# Mutating a nanobody against a VapC toxin

The nanobody covered a largely helical surface on a Phyllobacteriaceae VapC family toxin, from a type II toxin-antitoxin system. Aromatic and aliphatic side chains lay there beside an acidic stretch that ran from a loop into a helix. Nothing was tested at the bench, so all structures and effects on binding are computational predictions.

Target sequence: MAFVLDASVTAAWLLPDEESLLAEYVQDLLVRHHAAVPAVWWFEVRNTLLVAERRKHLSEDQTHFIQDSLASLPIVFDREPDERGLMEIARRNGLTVYDASYVELARRLALPLATLDKAMARAALKEQVDLVLNINP

Starting nanobody, numbered sequentially rather than by an antibody scheme: DVQLVESGGGLVQAGGSLRLSCAASGFTISTYNMYWGRQAPGKGREWVSGISFLGGTTYYADSVKGRFTISRDNAKNTLYLQMNNLKPEDTALYYCARAKGFNLALAYWGQGTQVTVSS

Predicted starting complex, target first:
């Protein structure tokens, strides 16, 4: 596993108006690497699809295609978050437990975090978690 | 530079078959969701088929399901559309497209290849 994937990056893949060099770079990383996610990622992504469908940005057929495509990604779900570490990270950084779960997972696995959420990125750096950066050779 | 060059179109009788090719350069097709679209004269663009990056999950419009097959050859960096049992309503300019992310919003597409199906 090479990094922890925040739902904000996945949302950038899904929405028609979202352009992000980081999101494109993370998509390329998944060609050769696995990503780790907390369980909340699954729900956040499906909620993003449903909201987009209700706003008529996606048809139901497009949603089904995306759901099937997401199921084939090299993503590993975290099964046992560290509750004590999670709560400490959330308190220290003023995060919800949902956002803190990404930072906690990245710290526990010693993996960089891929996020477009500025508050989460700041929290990650304070917790000595590296960020995935778009690096052009 | 990103380029998509379609080929393999032509004139075919109803019931016939064609195989379209889309040669990609400037990027690796396996890292992007790829699509075939078509546009008949005087009509808007219609999405025909798609293939997702990595796992190769496929999508087909109802009008072509069971008759068309999308595939790719990563070694040749080429996308294909096998079209069987062609009908006059399949007559259109066919183009391939590289999608941004998982949605059908497009950043790049080719100039297209004409398919004409006679009755």
């Amino acid at each position: 596993m090479a990094f922890v994937l925040d739902a904000s990056v996945t949302a950038a893949w899904l929405l028609p108006d979202e352009e992000s060099l980081l999101a494109e770079y993370v998509q390329d990383l998944l060609v050769r690497h696995h990503a780790a996610v907390p369980a909340v990622w699954w729900f956040e992504v499906r909620n993003t699809l449903l909201v987009a469908e209700r706003r008529k940005h996606l048809s139901e057929d497009q949603t089904h295609f995306i759901q099937d495509s997401l199921a084939s990604l090299p993503i590993v779900f975290d099964r046992e978050p560290d509750e004590r570490g999670l709560m400490e990270i959330a308190r220290r950084n003023g995060l919800t437990v949902y956002d803190a779960s990404y930072v906690e997972l990245a710290r526990r696995l010693a993996l960089p975090l891929a996020t477009l959420d500025k508050a989460m990125a700041r929290a990650a750096l304070k917790e000595q978690v590296d960020l995935v950066l778009n690096i052009n050779p | 530079d990103v380029q998509l060059v379609e080929s393999g179109g032509g004139l075919v009788q109803a019931g016939g078959s064609l195989r379209l090719s889309c040669a990609a350069s400037g990027f690796t097709i396996s890292t992007y969701n790829m699509y075939w679209g078509r546009q008949a004269p005087g009509k808007g663009r219609e999405w025909v088929s798609g293939i997702s990056f990595l796992g190769g999950t496929t999508y087909y419009a109802d009008s072509v399901k069971g008759r068309f097959t999308i595939s790719r050859d990563n070694a040749k960096n080429t996308l294909y559309l096998q079209m069987n049992n062609l009908k006059p309503e399949d007559t259109a300019l066919y183009y391939c497209a590289r999608a941004k992310g998982f949605n059908l919003a497009l950043a790049y597409w080719g100039q297209g290849t004409q398919v004409t199906v006679s009755s």

At the outset, the binder's CDR1 lay against target Gln27 and Val31, with binder Tyr35 on target Phe65. CDR2 reached from that phenylalanine across to target Leu30 and Pro74, while CDR3 followed the target from Trp13 to Glu24.

## N103D

The CDR3 mutation N103D ranked worse than the starting design and was dropped. Binder Asn103 had rested on target Pro16 and hydrogen-bonded to the backbone of Leu14 and Leu15. Aspartate cannot donate such bonds, which may explain the loss, although the variant could not be placed reliably on the target.

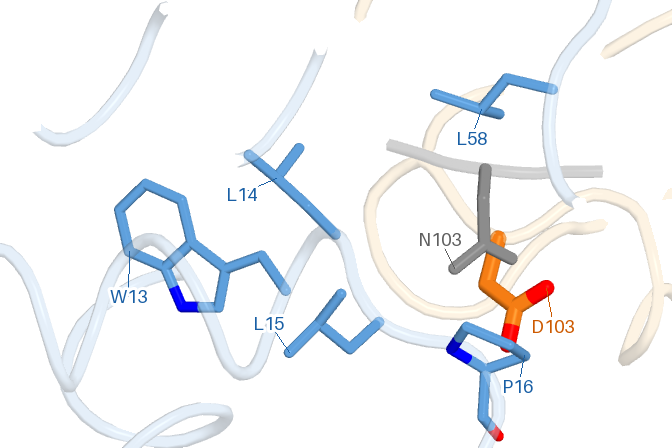
N103D beside target Leu14, Leu15 and Pro16, with the old side chain in gray, the new one in orange and target residues in blue. Dashes in these pictures mark polar contacts in a single prediction; some don't hold up in repeat predictions, and the text doesn't count them.

## Y32R

Y32R, in CDR1, was predicted to bind better and became the best design so far. The tyrosine had only grazed target Gln27, whereas arginine lay against it and formed salt bridges with target Glu24 and Asp28. Nearby, binder Leu54 traded target Val31 for Leu73. A long, positive side chain probably suited this acidic helix face.

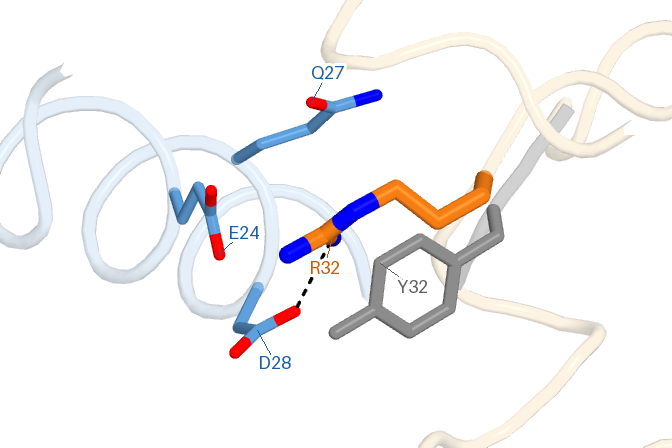
Y32R with target Glu24, Gln27 and Asp28.

## F102V

In CDR3, F102V was computed to be unfavorable, so phenylalanine stayed. Its ring had nestled among target Trp13, Leu14, Ile66, Ser69, Leu70 and Leu73, and its backbone had bonded to that of Trp13. Valine reached only Ile66, presumably leaving a hydrophobic pocket underfilled. A new salt bridge from binder Arg98 to target Glu24 did not compensate.

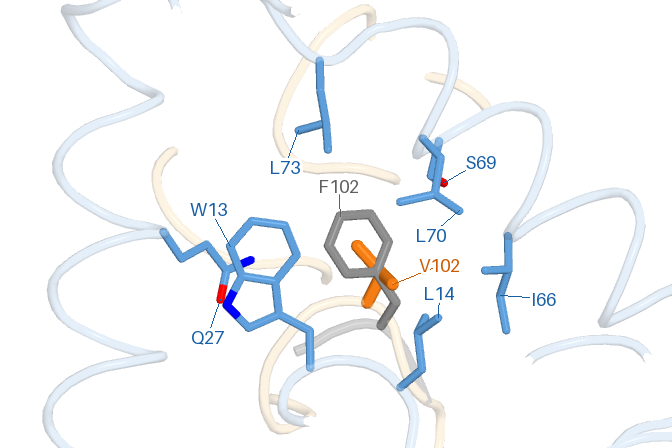
F102V among target Trp13, Leu14, Ile66, Ser69, Leu70 and Leu73.

## Y35H

The Y35H variant ranked far worse and was discarded. Binder Tyr35, at the end of CDR1, had leaned on target Phe65, and histidine yielded no dependable binding geometry. The smaller, more polar ring may have supported that contact or the binder's own loops less well, but the cause remained uncertain.

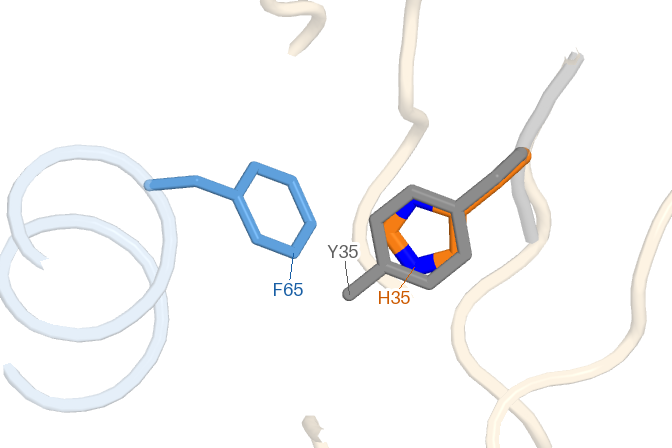
Y35H next to target Phe65.

## K100F

K100F was computed to be favorable and joined Y32R in the best design so far. The CDR3 lysine had formed salt bridges with target Glu19 and Glu24. Phenylalanine gave these up and spread across target Glu18, Glu19, Ser20 and Glu24. Glutamates have nonpolar stems, and covering them may have been worth more than exposed ion pairs.

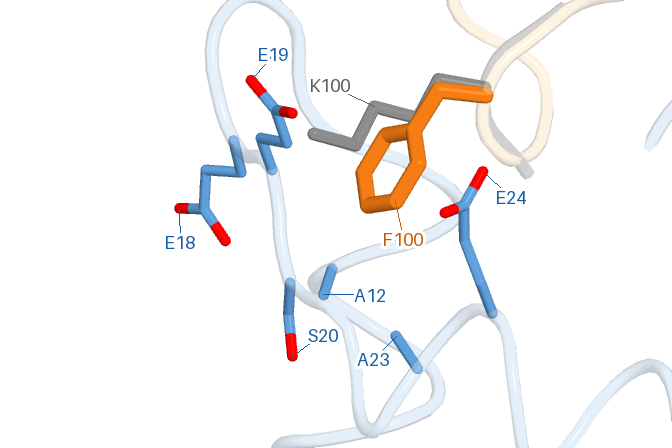
K100F with target Glu18, Glu19, Ser20 and Glu24.

## N103R/L106F

The CDR3 pair N103R/L106F was predicted to bind far worse, and neither mutation was kept. Binder Arg103 preserved the hydrogen bond to the target's Leu15 backbone and added one to that of Ala12. Binder residue 106 moved from target Glu19 to Asp17, and binder Phe100 also lost Glu19. These contacts did not readily explain so large a drop.

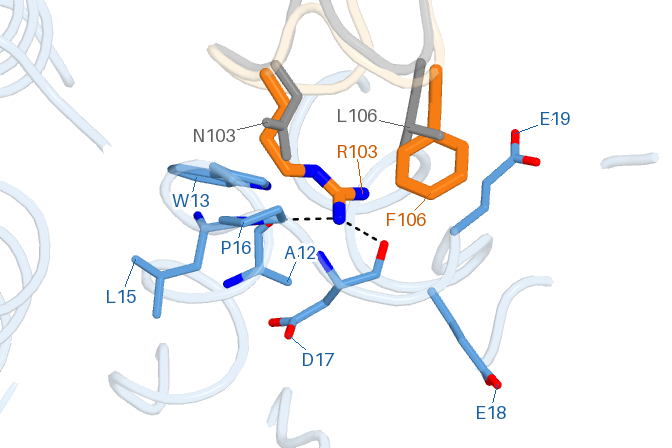
N103R/L106F beside target Ala12, Leu15, Pro16, Asp17 and Glu19.

## F53L/G55D

With F53L/G55D in CDR2, the design ranked far worse and was set aside. Binder Phe53 had touched target Trp13, Gln27 and Leu73, but leucine found no lasting partner. Where binder Gly55 had skimmed target Ser72, aspartate brought a negative charge near target Asp68, and the nanobody shifted on the surface. Lost packing and repulsion could both have contributed.

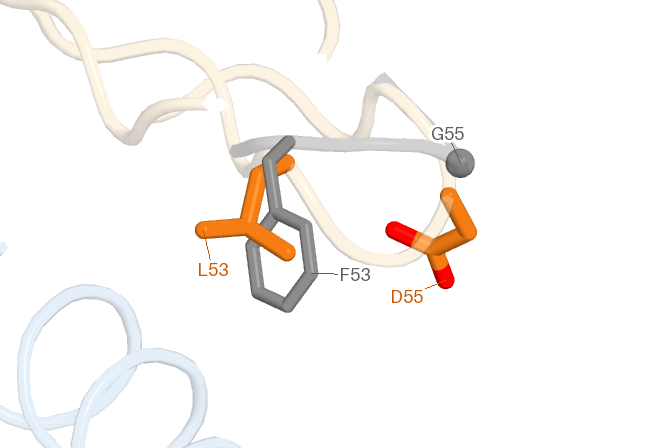
F53L/G55D, with the old binder superimposed on the new pose.

## R32Q/T57I

R32Q/T57I was computed to be unfavorable and was not retained. Binder Gln32 lost the salt bridges to target Glu24 and Asp28. In CDR2, Ile57 kept threonine's contacts with target Phe65, Asp68 and Ser69 and added Ser72. The missing charge pairing likely outweighed any extra packing, though the mutations were not tried separately.

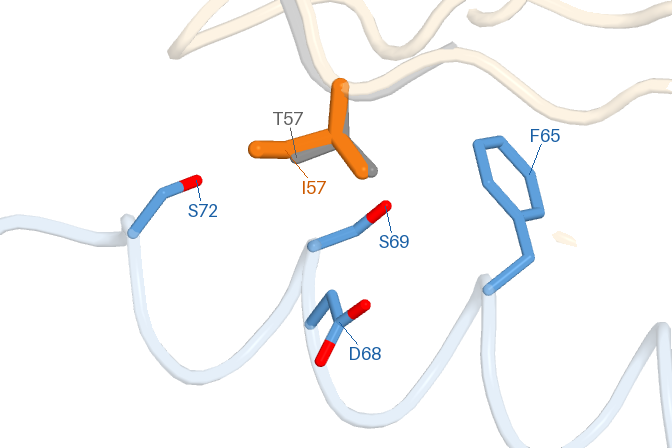
T57I with target Phe65, Asp68, Ser69 and Ser72.

## L54I/L106N

L54I/L106N ranked about the same, leaving the best design so far unchanged. Binder Ile54 held on to target Leu30 and Pro74 while exchanging Val31 for Ser72 and Leu73. Binder Asn106 met target Glu19 as leucine had. Elsewhere, binder Arg32 and Arg98 lost their bridges to target Glu24, so gains and losses may have cancelled.

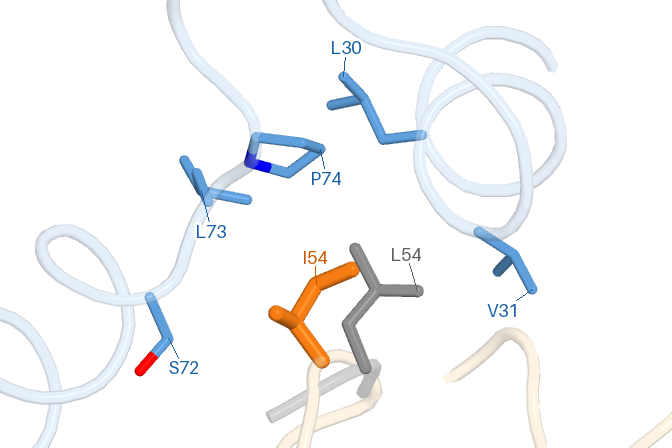
L54I among target Leu30, Val31, Ser72, Leu73 and Pro74.

## T31S/A105D

The T31S/A105D variant was predicted to bind better, and both mutations were carried forward. In CDR1, Thr31 had rested on target Val31. Serine instead hydrogen-bonded to target Asp28 and recovered the starting design's backbone bond to target Gln27. In CDR3, Ala105 had lacked a stable contact, and aspartate merely brushed target Pro16. The serine's bonds offered the more visible explanation, but neither mutation was isolated.

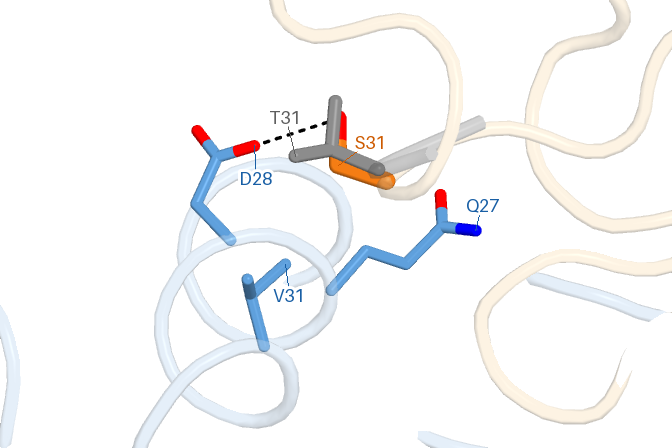
T31S with target Gln27, Asp28 and Val31.

## R32Q/T57N

R32Q/T57N ranked worse than the new best design so far and was dropped. Binder Gln32 again gave up the bridges to target Glu24 and Asp28, and neighboring Ser31 lost its bond to that aspartate. Binder Asn57 hydrogen-bonded to target Ser72 and the Asp68 backbone but left Phe65 and Ser69. Since both R32Q variants fell back, removing the arginine was the likeliest shared cause.

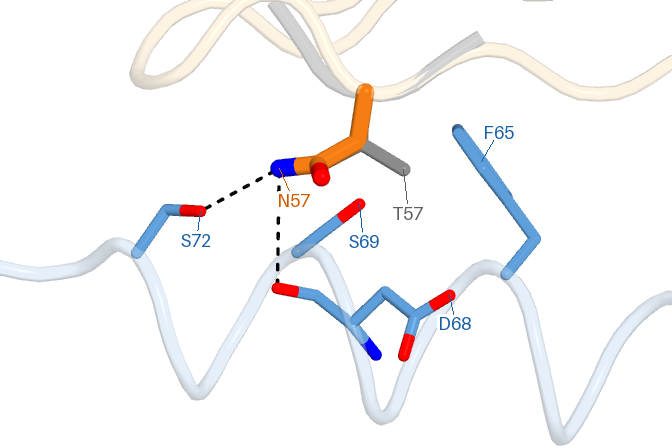
T57N beside target Phe65, Asp68, Ser69 and Ser72.

## G101Y

G101Y, in CDR3, was computed to be strongly unfavorable, and glycine remained. It had made only glancing contact with target Trp13 and Gln27. Tyrosine pressed against target Trp13, Ala23 and Glu24 and bonded to the Ser20 backbone. However, binder Ser31 and Arg32 lost contacts with target Gln27, and binder Phe53 lost target Trp13, suggesting that the added bulk displaced its neighbors.

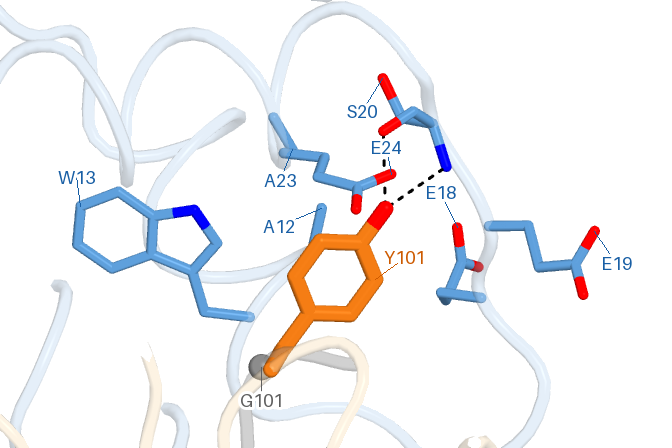
G101Y with target Trp13, Ser20, Ala23 and Glu24.

## F53Q

The CDR2 mutation F53Q was predicted to bind far worse and was rejected. Glutamine hydrogen-bonded to target Gln27 but abandoned the ring's contacts with Trp13 and Leu73. Binder Leu54 also came away from target Leu30 and Leu73. Together with the earlier leucine variant, this suggested that the site preferred a broad aromatic face.

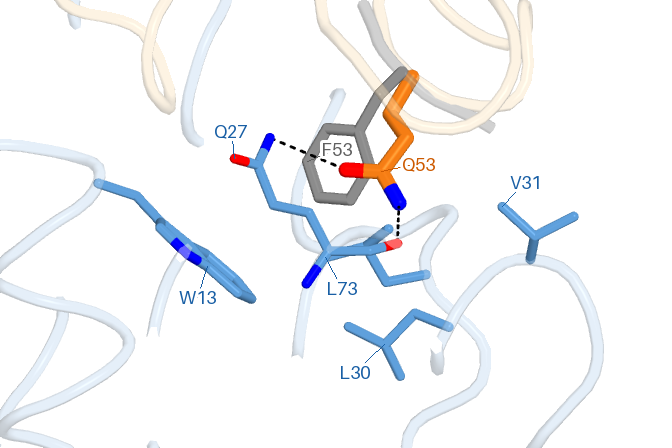
F53Q among target Trp13, Gln27, Leu30 and Leu73.

## F100Y

F100Y ranked far worse, so phenylalanine was retained. Tyrosine bonded to the target's Ser20 backbone and still touched Glu19 and Glu24, but no longer covered Glu18 or Ala23. Binder Phe53 lost target Trp13, and binder Ser31 lost its bond to target Gln27. Accommodating the hydroxyl may have moved the ring and disturbed the surrounding fit.

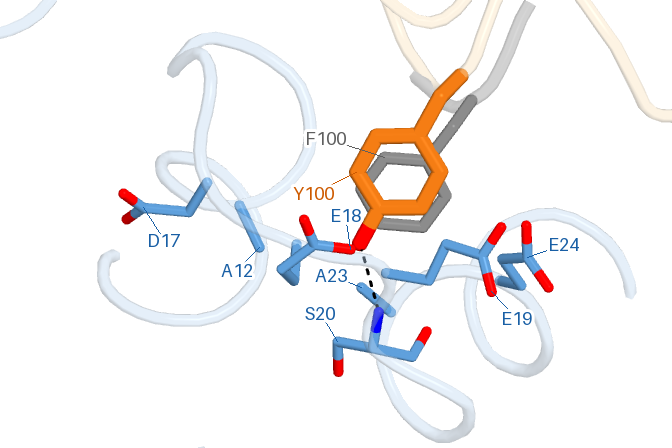
F100Y with target Glu18, Glu19, Ser20, Ala23 and Glu24.

## G55N/T58S

In CDR2, G55N/T58S was computed to be strongly unfavorable and was not kept. Binder Gly55 and Thr58 had scarcely reached target Ser72 and Phe65, respectively, and the variant gave no trustworthy model of the complex. Contacts did not explain this result, though the loop may need a backbone conformation that glycine adopts most easily.

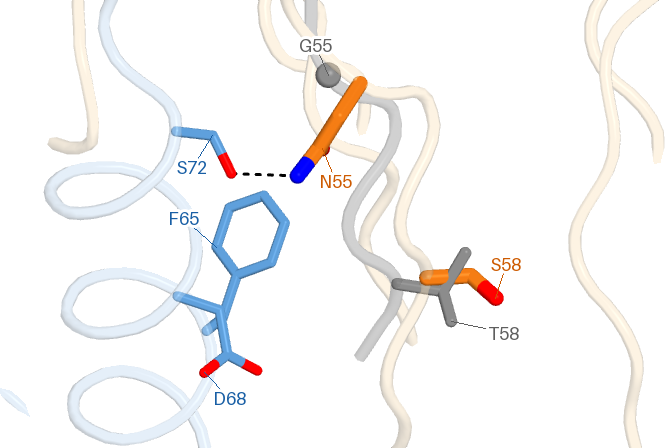
G55N/T58S near target Phe65, Asp68 and Ser72.

## Y32R/K100F/T31S/A105D

The best design overall carried Y32R/K100F/T31S/A105D. It ranked far better than the start, and its interface was predicted with confidence.

Final sequence: DVQLVESGGGLVQAGGSLRLSCAASGFTISSRNMYWGRQAPGKGREWVSGISFLGGTTYYADSVKGRFTISRDNAKNTLYLQMNNLKPEDTALYYCARAFGFNLDLAYWGQGTQVTVSS

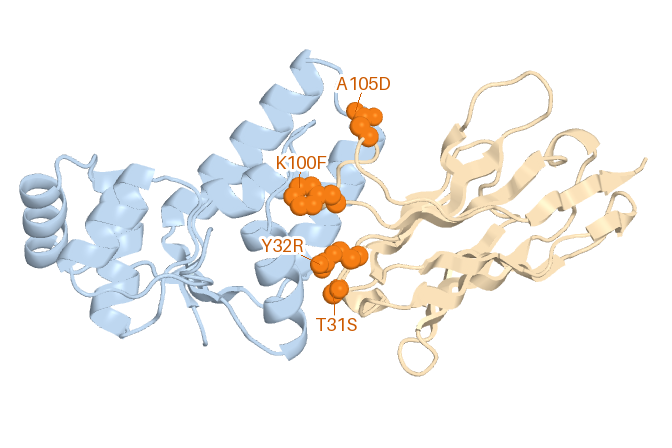
The final complex, with the target in pale blue, the binder in pale orange and the side chains that differ from the start as orange spheres.

## What this target wants from a binder

The predictions favored an aromatic core, with binder Phe53 and Phe102 around target Trp13 and binder Tyr35 against target Phe65. On the acidic stretch, they favored binder Arg32 paired with target Glu24 and Asp28, yet preferred phenylalanine to lysine or tyrosine at binder position 100. Binder Asn103 appeared to suit the target's loop backbone as a compact hydrogen-bond donor. Binder Ser31 and Asp105 were favorable as a pair, while Ile54 and Asn106 were tolerated together.

The predictions argued against shrinking the binder's core aromatics or making them more polar, and against adding bulk at Gly101. Variants that removed Arg32, replaced Gly55 or put a charge at position 103 also ranked worse, though most carried a second mutation. Extra hydrogen bonds generally did not rescue a variant that disturbed the aromatic packing.